# Shaping a nanobody against a colicin D immunity protein domain

An arginine stands out on the helical face of this target, its positive charge set between a cluster of glutamates and a patch of isoleucine, valine and leucine. The target is a colicin D immunity protein domain-containing protein from a Bacillota bacterium, and the sequence may represent just one domain. The binder is a nanobody. All structures and binding effects described here are calculated, not measured.

Target sequence: MSNREEILNLFRKILSSLLCISMETSDKHLKEKSLKYINEFENEYKSYYNLKKYFISNISEIVDFCNECYEDKDVFDYAEDVEYGLRELVNLSNKKGNN

Starting nanobody: QVQLVETGGGLVQPGGSLKLSCAASGSSLSSYLTGWYRQAPGKQRELVATMFDDGPIYSEDSVKGRFTISRDNAKNTVYLQMNSLKPEDTAVYYCNALYFEPPRLNYWGQGTQVTVSS

Computed backbone of the complex, before any changes:
């Protein structure tokens, strides 16, 4: 599987985990932020470059959101999956041959 | 606990150059995603450039070819070389260091002002 295909699979996994957070949390703040990121993802989905740019540009904010989720027992595993996906995105984006 | 301190900001004429430094203490920046953000008056904070262990991974379209992020691990310092500066580059520049391994740490510097004006 190419780095591009791996990155596209990471985007899908991150989106799925954000959706699970939005569905399972009872915290209105966490729900609203997760839905915000989902909506922004969907607006960028048309272009691999734009979606990659979105994630890298917002990575610190999204990690801070995931850290907020850790106090919610219903969603902390999904938040861990989001952070893992972001970490792997960085690793794959830093590899040579990801052109 | 990591502390980040930015230096190198200042007033510069259009077309000029500045080199920002972000010195880290408390831990090595190895395996941190490190980057520079900026926030202009009346605008949202935006990512300028970011790098990981193997080098740069992103720079904002408006600064490509003009700004270069680099890191000296021996000095535990991240740099932003800014060339061909324009008035629209005026902003407070912030250093960021993000570590994904547990306990997953996100650190910010205090910021340094860059003003590009004749």
């Amino acid at each position: 599987m190419s780095n591009r295909e791996e990155i596209l699979n990471l985007f899908r996994k991150i989106l799925s985990s954000l959706l699970c957070i939005s569905m399972e949390t009872s915290d209105k703040h966490l729900k609203e932020k997760s839905l915000k990121y989902i909506n922004e993802f969907e607006n960028e989905y048309k272009s691999y470059y734009n979606l990659k740019k979105y994630f890298i540009s917002n990575i610190s904010e999204i990690v801070d959101f995931c850290n907020e989720c850790y106090e919610d027992k219903d969603v902390f595993d999904y938040a861990e999956d989001v952070e893992y996906g972001l970490r792997e995105l960085v690793n794959l984006s830093n590899k040579k041959g990801n052109n | 606990q990591v502390q980040l301190v930015e230096t190198g900001g200042g007033l510069v004429q259009p077309g000029g150059s500045l080199k920002l430094s972000c010195a880290a203490s408390g831990s090595s920046l190895s395996s941190y995603l490190t980057g520079w953000y900026r926030q202009a008056p009346g605008k949202q904070r935006e990512l300028v450039a970011t790098m990981f262990d193997d080098g740069p991974i992103y720079s904002e379209d408006s600064v490509k070819g003009r700004f270069t992020i680099s890191r000296d691990n021996a000095k535990n310092t991240v740099y932003l070389q800014m060339n061909s500066l324009k008035p629209e580059d005026t902003a407070v520049y912030y250093c960021n260091a993000l570590y994904f391994e547990p306990p997953r740490l996100n650190y910010w510097g205090q910021g340094t002002q860059v003003t590009v004006s004749s």

Residues are numbered sequentially along each chain, with no antibody numbering scheme. Each design adds mutations to the incumbent, the best sequence so far, and is judged against it.

## 1. L98M

The nanobody's L98, in CDR3, rests against I59 and V63 in the target's hydrophobic patch. Replacing it with methionine is computed to be unfavorable. The complex cannot be modelled with confidence, so the new contacts are unknown. Methionine is also nonpolar, but its flexible, unbranched chain may fit this spot less snugly.

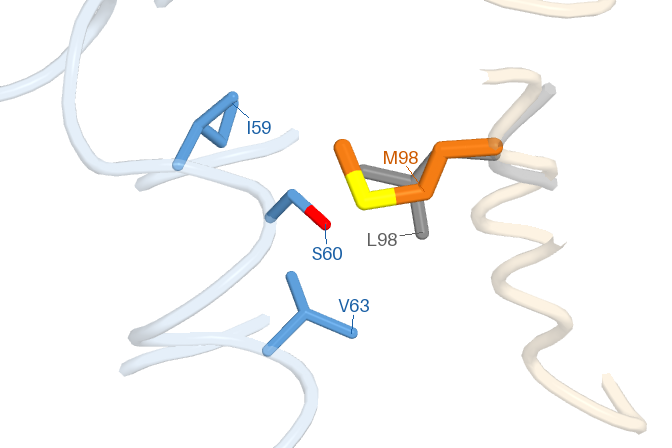
L98M is shown with the old side chain in gray, the new one in orange, and target residues I59, S60 and V63 in blue. Each close-up shows one of several predicted models, with close polar atoms joined by dashes; a bond that most other predictions lack is treated as absent in the text.

## 2. D53S and N96T

This design mutates two peripheral nanobody residues: D53 in CDR2, which grazes the target's N94, and N96 in CDR3, which just reaches the target's S60. Together the mutations are expected to reduce affinity. No reliable binding geometry emerges, and such faint original contacts explain little. Either mutation, or both, could be responsible.

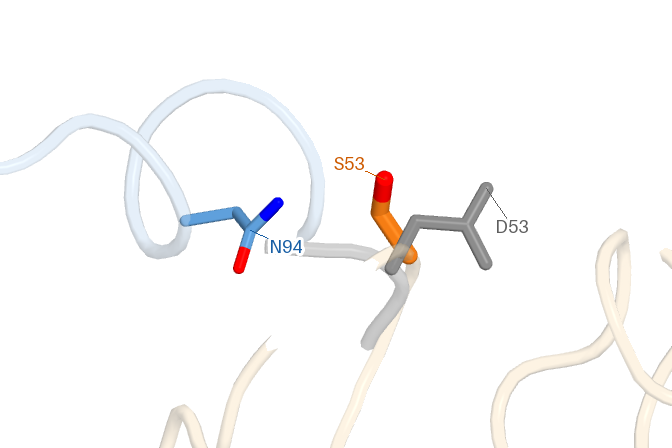
D53S is shown beside the target's N94.

## 3. N106R

In CDR3, N106 hydrogen-bonds to the target's S60 and D64. Arginine here is computed to be strongly unfavorable, and the nanobody's placement becomes uncertain. A positive charge near an aspartate looks attractive on paper, but arginine is much longer than asparagine and probably overshoots partners that a short amide reaches comfortably.

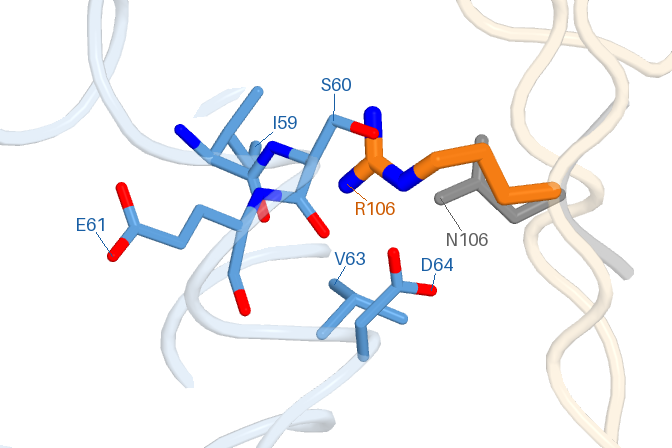
N106R, laid onto the earlier design's pose, is shown with target residues I59, S60, E61, V63 and D64.

## 4. N96R

The nanobody's N96, which only brushes the target's S60, now becomes arginine. A large drop in affinity is expected, and there is no trustworthy model of the complex. A residue that makes little contact can still have little room, so the added bulk or charge may be hard to accommodate.

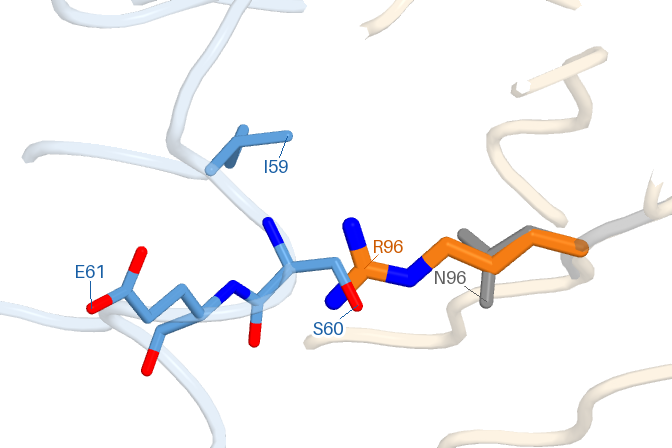
N96R appears on the earlier design's pose, near target residues I59, S60 and E61.

## 5. F52L

The ring of F52, in CDR2, lies against the target's V90 and N94. Exchanging it for leucine is expected to reduce affinity. Without a dependable structure the reason is a guess, but leucine may lack the broad, flat surface needed to cover both residues.

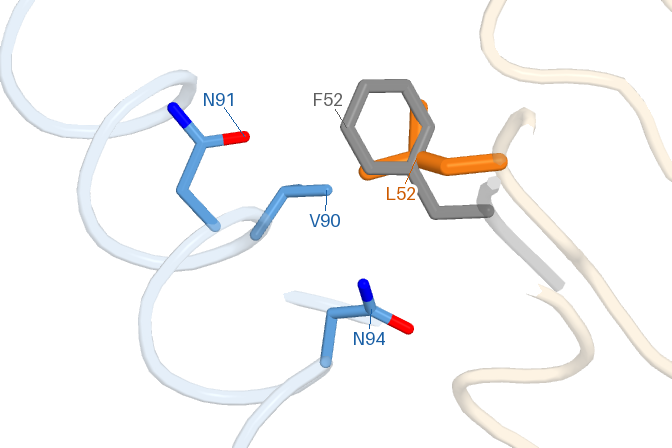
F52L is shown with target residues V90, N91 and N94.

## 6. F100L

Another phenylalanine, F100 in CDR3, spreads across the target's I59, V63, L86, R87 and V90. Leucine at this position is computed to be favorable, and F100L enters the incumbent.

L100 keeps I59, R87 and V90 while letting go of V63 and L86. In CDR2, D54 gains a hydrogen bond to the target's N94 as G55 loses its backbone bond to it. Contact area alone does not explain the gain. Perhaps the smaller side chain lets the loop settle with less strain while still covering the hydrophobic patch.

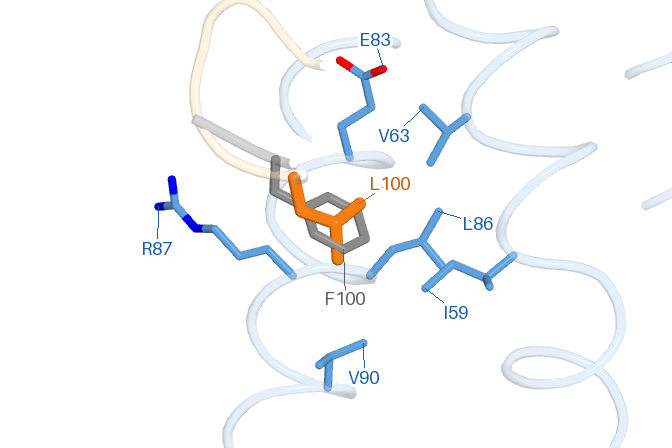
F100L is shown among target residues I59, V63, E83, L86, R87 and V90.

## 7. L98F

The nanobody's L98, the neighbor of the target's I59 and V63, is next changed to phenylalanine. This mutation is computed to be highly unfavorable and leaves the binding mode unresolved. Taken with the methionine result, it suggests that shape matters here as well as hydrophobicity: a rigid ring probably crowds a space that suits leucine.

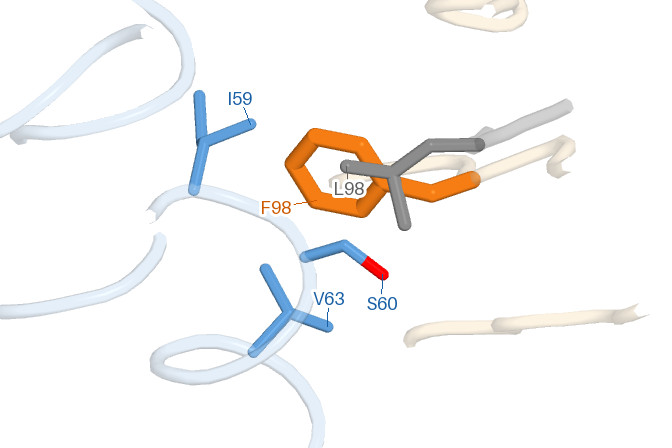
L98F is shown with target residues I59, S60 and V63.

## 8. Y58M and E101N

Y58 in CDR2 leans on the target's K53 and I56, while E101 in CDR3 lies against the target's R87 and forms a salt bridge with it. Changing them to methionine and asparagine is expected to enhance affinity, and the incumbent takes both mutations.

M58 retains K53 and I56 and also reaches K52, while N101 replaces the salt bridge with a hydrogen bond to R87. Elsewhere, the nanobody's D61 regains a salt bridge to K53 seen in the starting design, and its I57 loses touch with S93. Methionine may mold well to the nonpolar stems of the lysines, and a neutral amide is cheaper to strip of water than a carboxylate. Neither mutation is tested alone, so the credit cannot be divided.

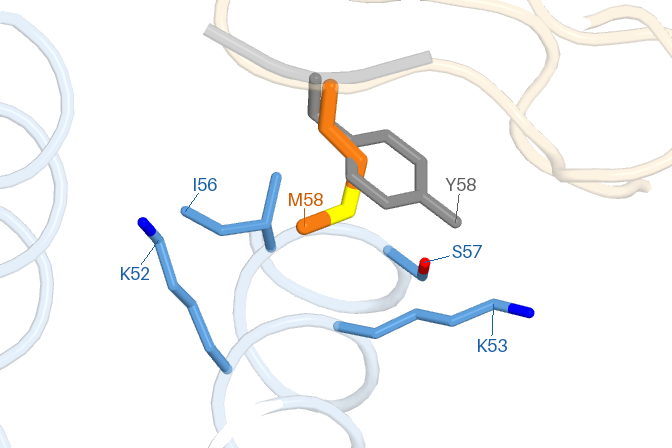
Y58M is shown with target residues K52, K53, I56 and S57.

## 9. F52Q and L98F

Here glutamine replaces the nanobody's F52, which covers the target's V90 and N94, and phenylalanine replaces L98, next to the target's I59 and V63. The pair is expected to reduce affinity sharply, and no convincing complex is found. L98F alone carried a large penalty in an earlier incumbent and could account for this result, so little is learned about glutamine.

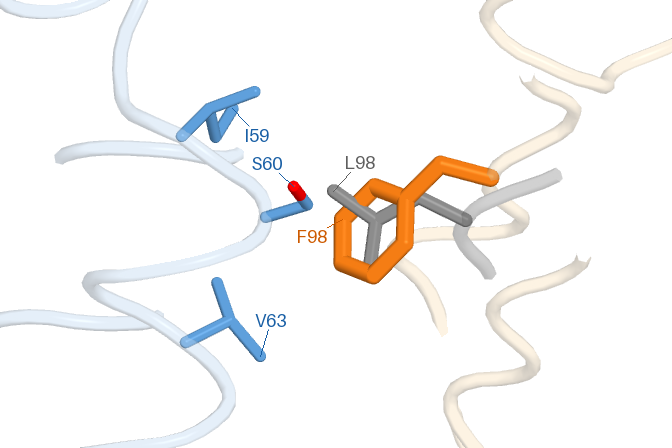
L98F is shown in this design beside target residues I59, S60 and V63.

## 10. M58I

The incumbent's M58 touches the target's K52, K53 and I56. A switch to isoleucine is computed to be unfavorable. I58 holds on to K53 and I56 but falls short of K52, and the nanobody's framework residue L47 loses contact with I56. A shorter side chain that branches near the backbone probably adapts less well to this surface.

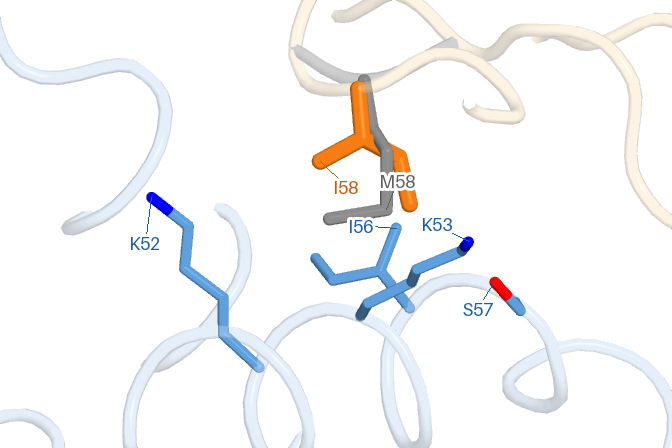
M58I is shown with target residues K52, K53, I56 and S57.

## 11. D53E

D53 of the nanobody, at the fringe of the target's N94, is lengthened to glutamate. The mutation is computed to be roughly neutral, and the incumbent stands. E53 makes the same glancing contact, so the extra reach apparently finds no new partner.

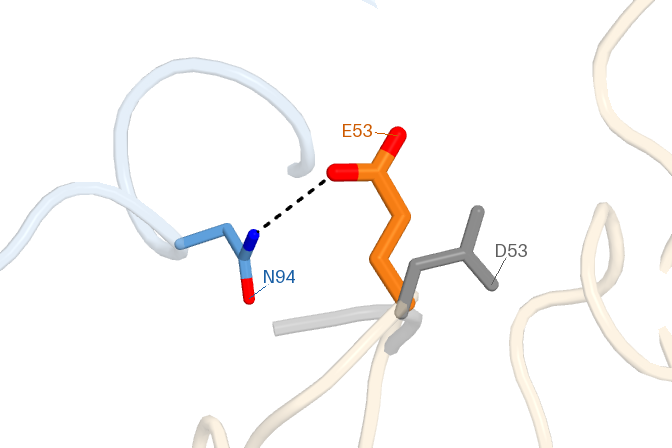
D53E is shown near the target's N94.

## 12. R104S

In the incumbent, R104 of CDR3 lies against the target's V63 and E83 and forms a salt bridge with E83. It also sits close to the like charge of the target's R87. Shortening it to serine is expected to enhance affinity greatly, and this design becomes the incumbent.

S104 hydrogen-bonds to E83 through its side chain, and to N67 and E83 through its backbone. The preceding prolines also engage the target, P102 meeting E83 and Y84, and P103 meeting Y70. In CDR2, D54 loses its packing and backbone hydrogen bond with N94. Removing the long cation likely relieves repulsion from R87 and lets CDR3 lie closer to the helices, which appears to be worth more than the salt bridge.

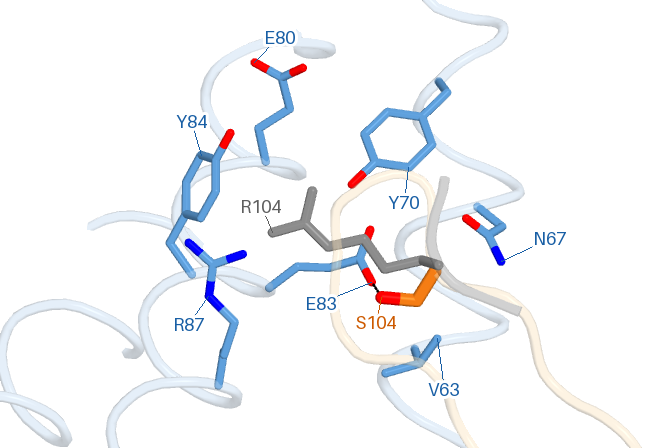
R104S is shown with target residues V63, N67, Y70, E80, E83, Y84 and R87.

## 13. L100Y

The nanobody's L100, in contact with the target's I59, R87 and V90, becomes tyrosine. The computed effect is unfavorable. Y100 adds L86 to those contacts, and the nanobody's D54 and G55 recover backbone hydrogen bonds to N94. However, N101 loses its hydrogen bond to R87, and S104 loses its backbone bond to E83. The ring seems to disturb the seating of CDR3, consistent with the earlier preference for leucine over phenylalanine.

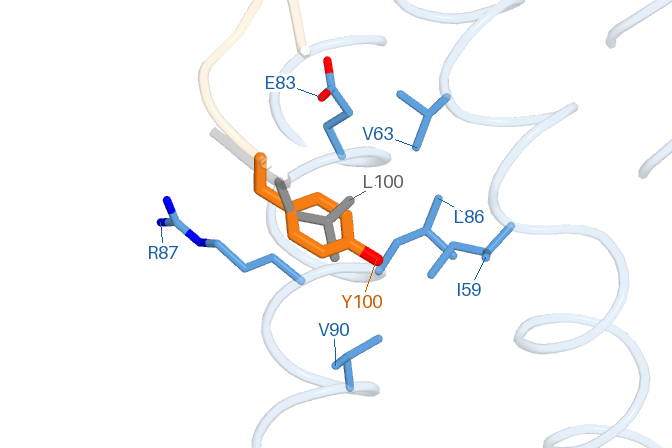
L100Y is shown among target residues I59, V63, E83, L86, R87 and V90.

## 14. L100E and N101Q

Two adjacent CDR3 residues change: L100, which sits against the target's I59, R87 and V90, and N101, which hydrogen-bonds to R87. The combination is computed to be very unfavorable and yields no credible docked structure. Glutamate could in principle pair with R87, but it would bring a charge against nonpolar I59 and V90. That is a plausible cause, though the longer amide at 101 may also contribute.

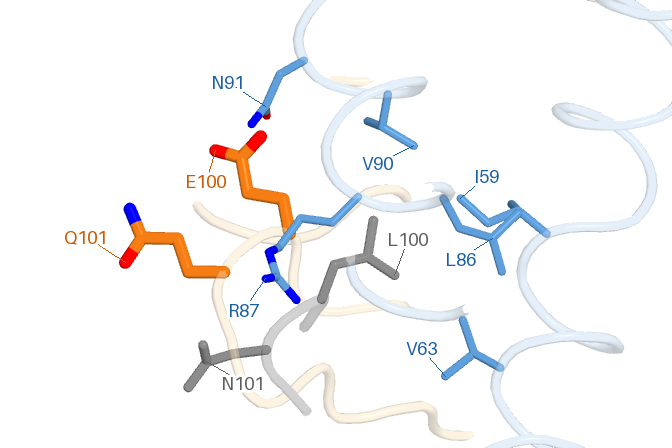
L100E and N101Q are shown with target residues I59, V63, L86, R87, V90 and N91.

## 15. D53N

This mutation removes the charge from the nanobody's D53, which skims the target's N94. Affinity is expected to stay about the same, so the incumbent is kept. N53 remains marginal to the interface, and a salt bridge between the nanobody's E60 and the target's K53 disappears with no evident net cost. Charge at nanobody position 53 seems to matter little.

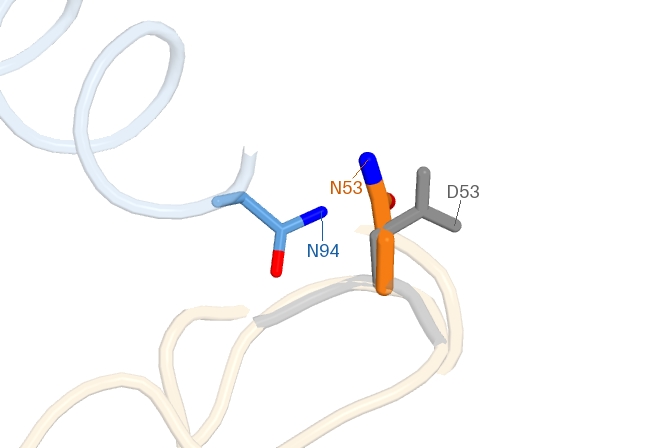
D53N is shown next to the target's N94.

## 16. F52Y

Tyrosine adds a hydroxyl to the nanobody's F52, whose ring meets the target's V90 and N94. The computed effect is essentially neutral, leaving the incumbent in place. Y52 makes the same contacts and gains no hydrogen bond. Since leucine fares worse here, the aromatic ring is probably what counts.

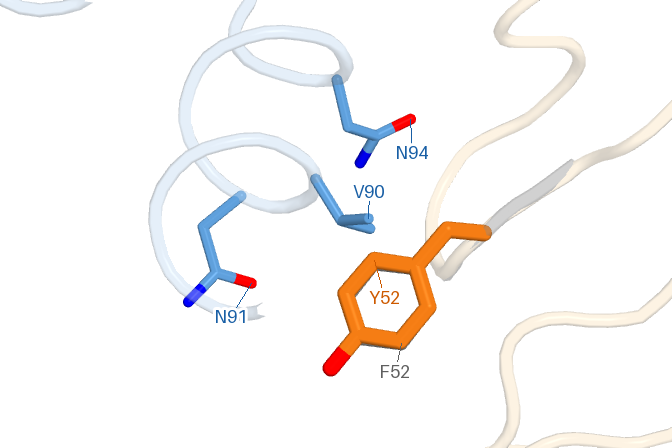
F52Y is shown with target residues V90, N91 and N94.

## What the target wants from a binder

The best sequence overall is design 12, which carries Y58M, F100L, E101N and R104S. Its interface is modelled with confidence, and its predicted binding is far better than that of the starting nanobody.

Final nanobody: QVQLVETGGGLVQPGGSLKLSCAASGSSLSSYLTGWYRQAPGKQRELVATMFDDGPIMSEDSVKGRFTISRDNAKNTVYLQMNSLKPEDTAVYYCNALYLNPPSLNYWGQGTQVTVSS

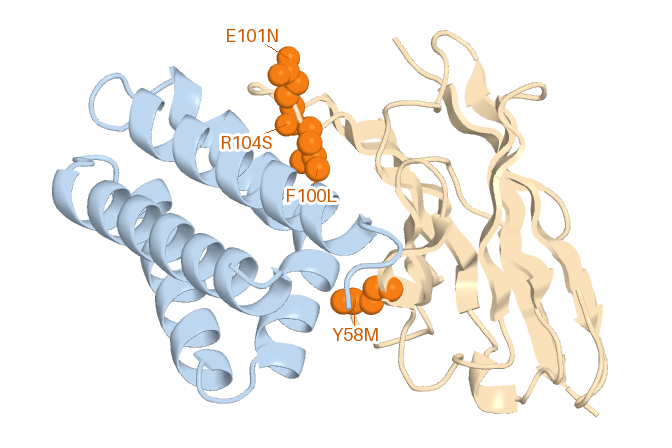
The whole final complex is shown with the target in pale blue, the nanobody in pale orange, and side chains that differ from the start as orange spheres.

Over the target's I59, V63 and V90, the predictions favor nonpolar side chains of the right size. Leucine is preferred at nanobody positions 98 and 100, alongside the unchanged L33, and aromatic rings fare worse at both. Position 52 differs, favoring phenylalanine or tyrosine against the target's V90 and N94.

Around the target's E83 and R87, the predictions favor short, neutral hydrogen-bonding residues. Serine at nanobody position 104 brings the largest gain, with P102 and P103 lying against the target's Y84 and Y70. Asparagine serves at 101, although it is supported only jointly with M58. N106 is worth keeping for its bonds to the target's S60 and D64.

At the target's K53 and I56, methionine is favored over isoleucine at nanobody position 58, while framework residues add packing through L47 and salt bridges through E60 and D61. Nanobody position 53 accepts aspartate, glutamate or asparagine about equally.

The predictions argue against arginine at 96, 104 or 106, methionine at 98, and the pairing of glutamate at 100 with glutamine at 101. On this surface, they favor a close fit over extra bulk or an apparently well-placed charge.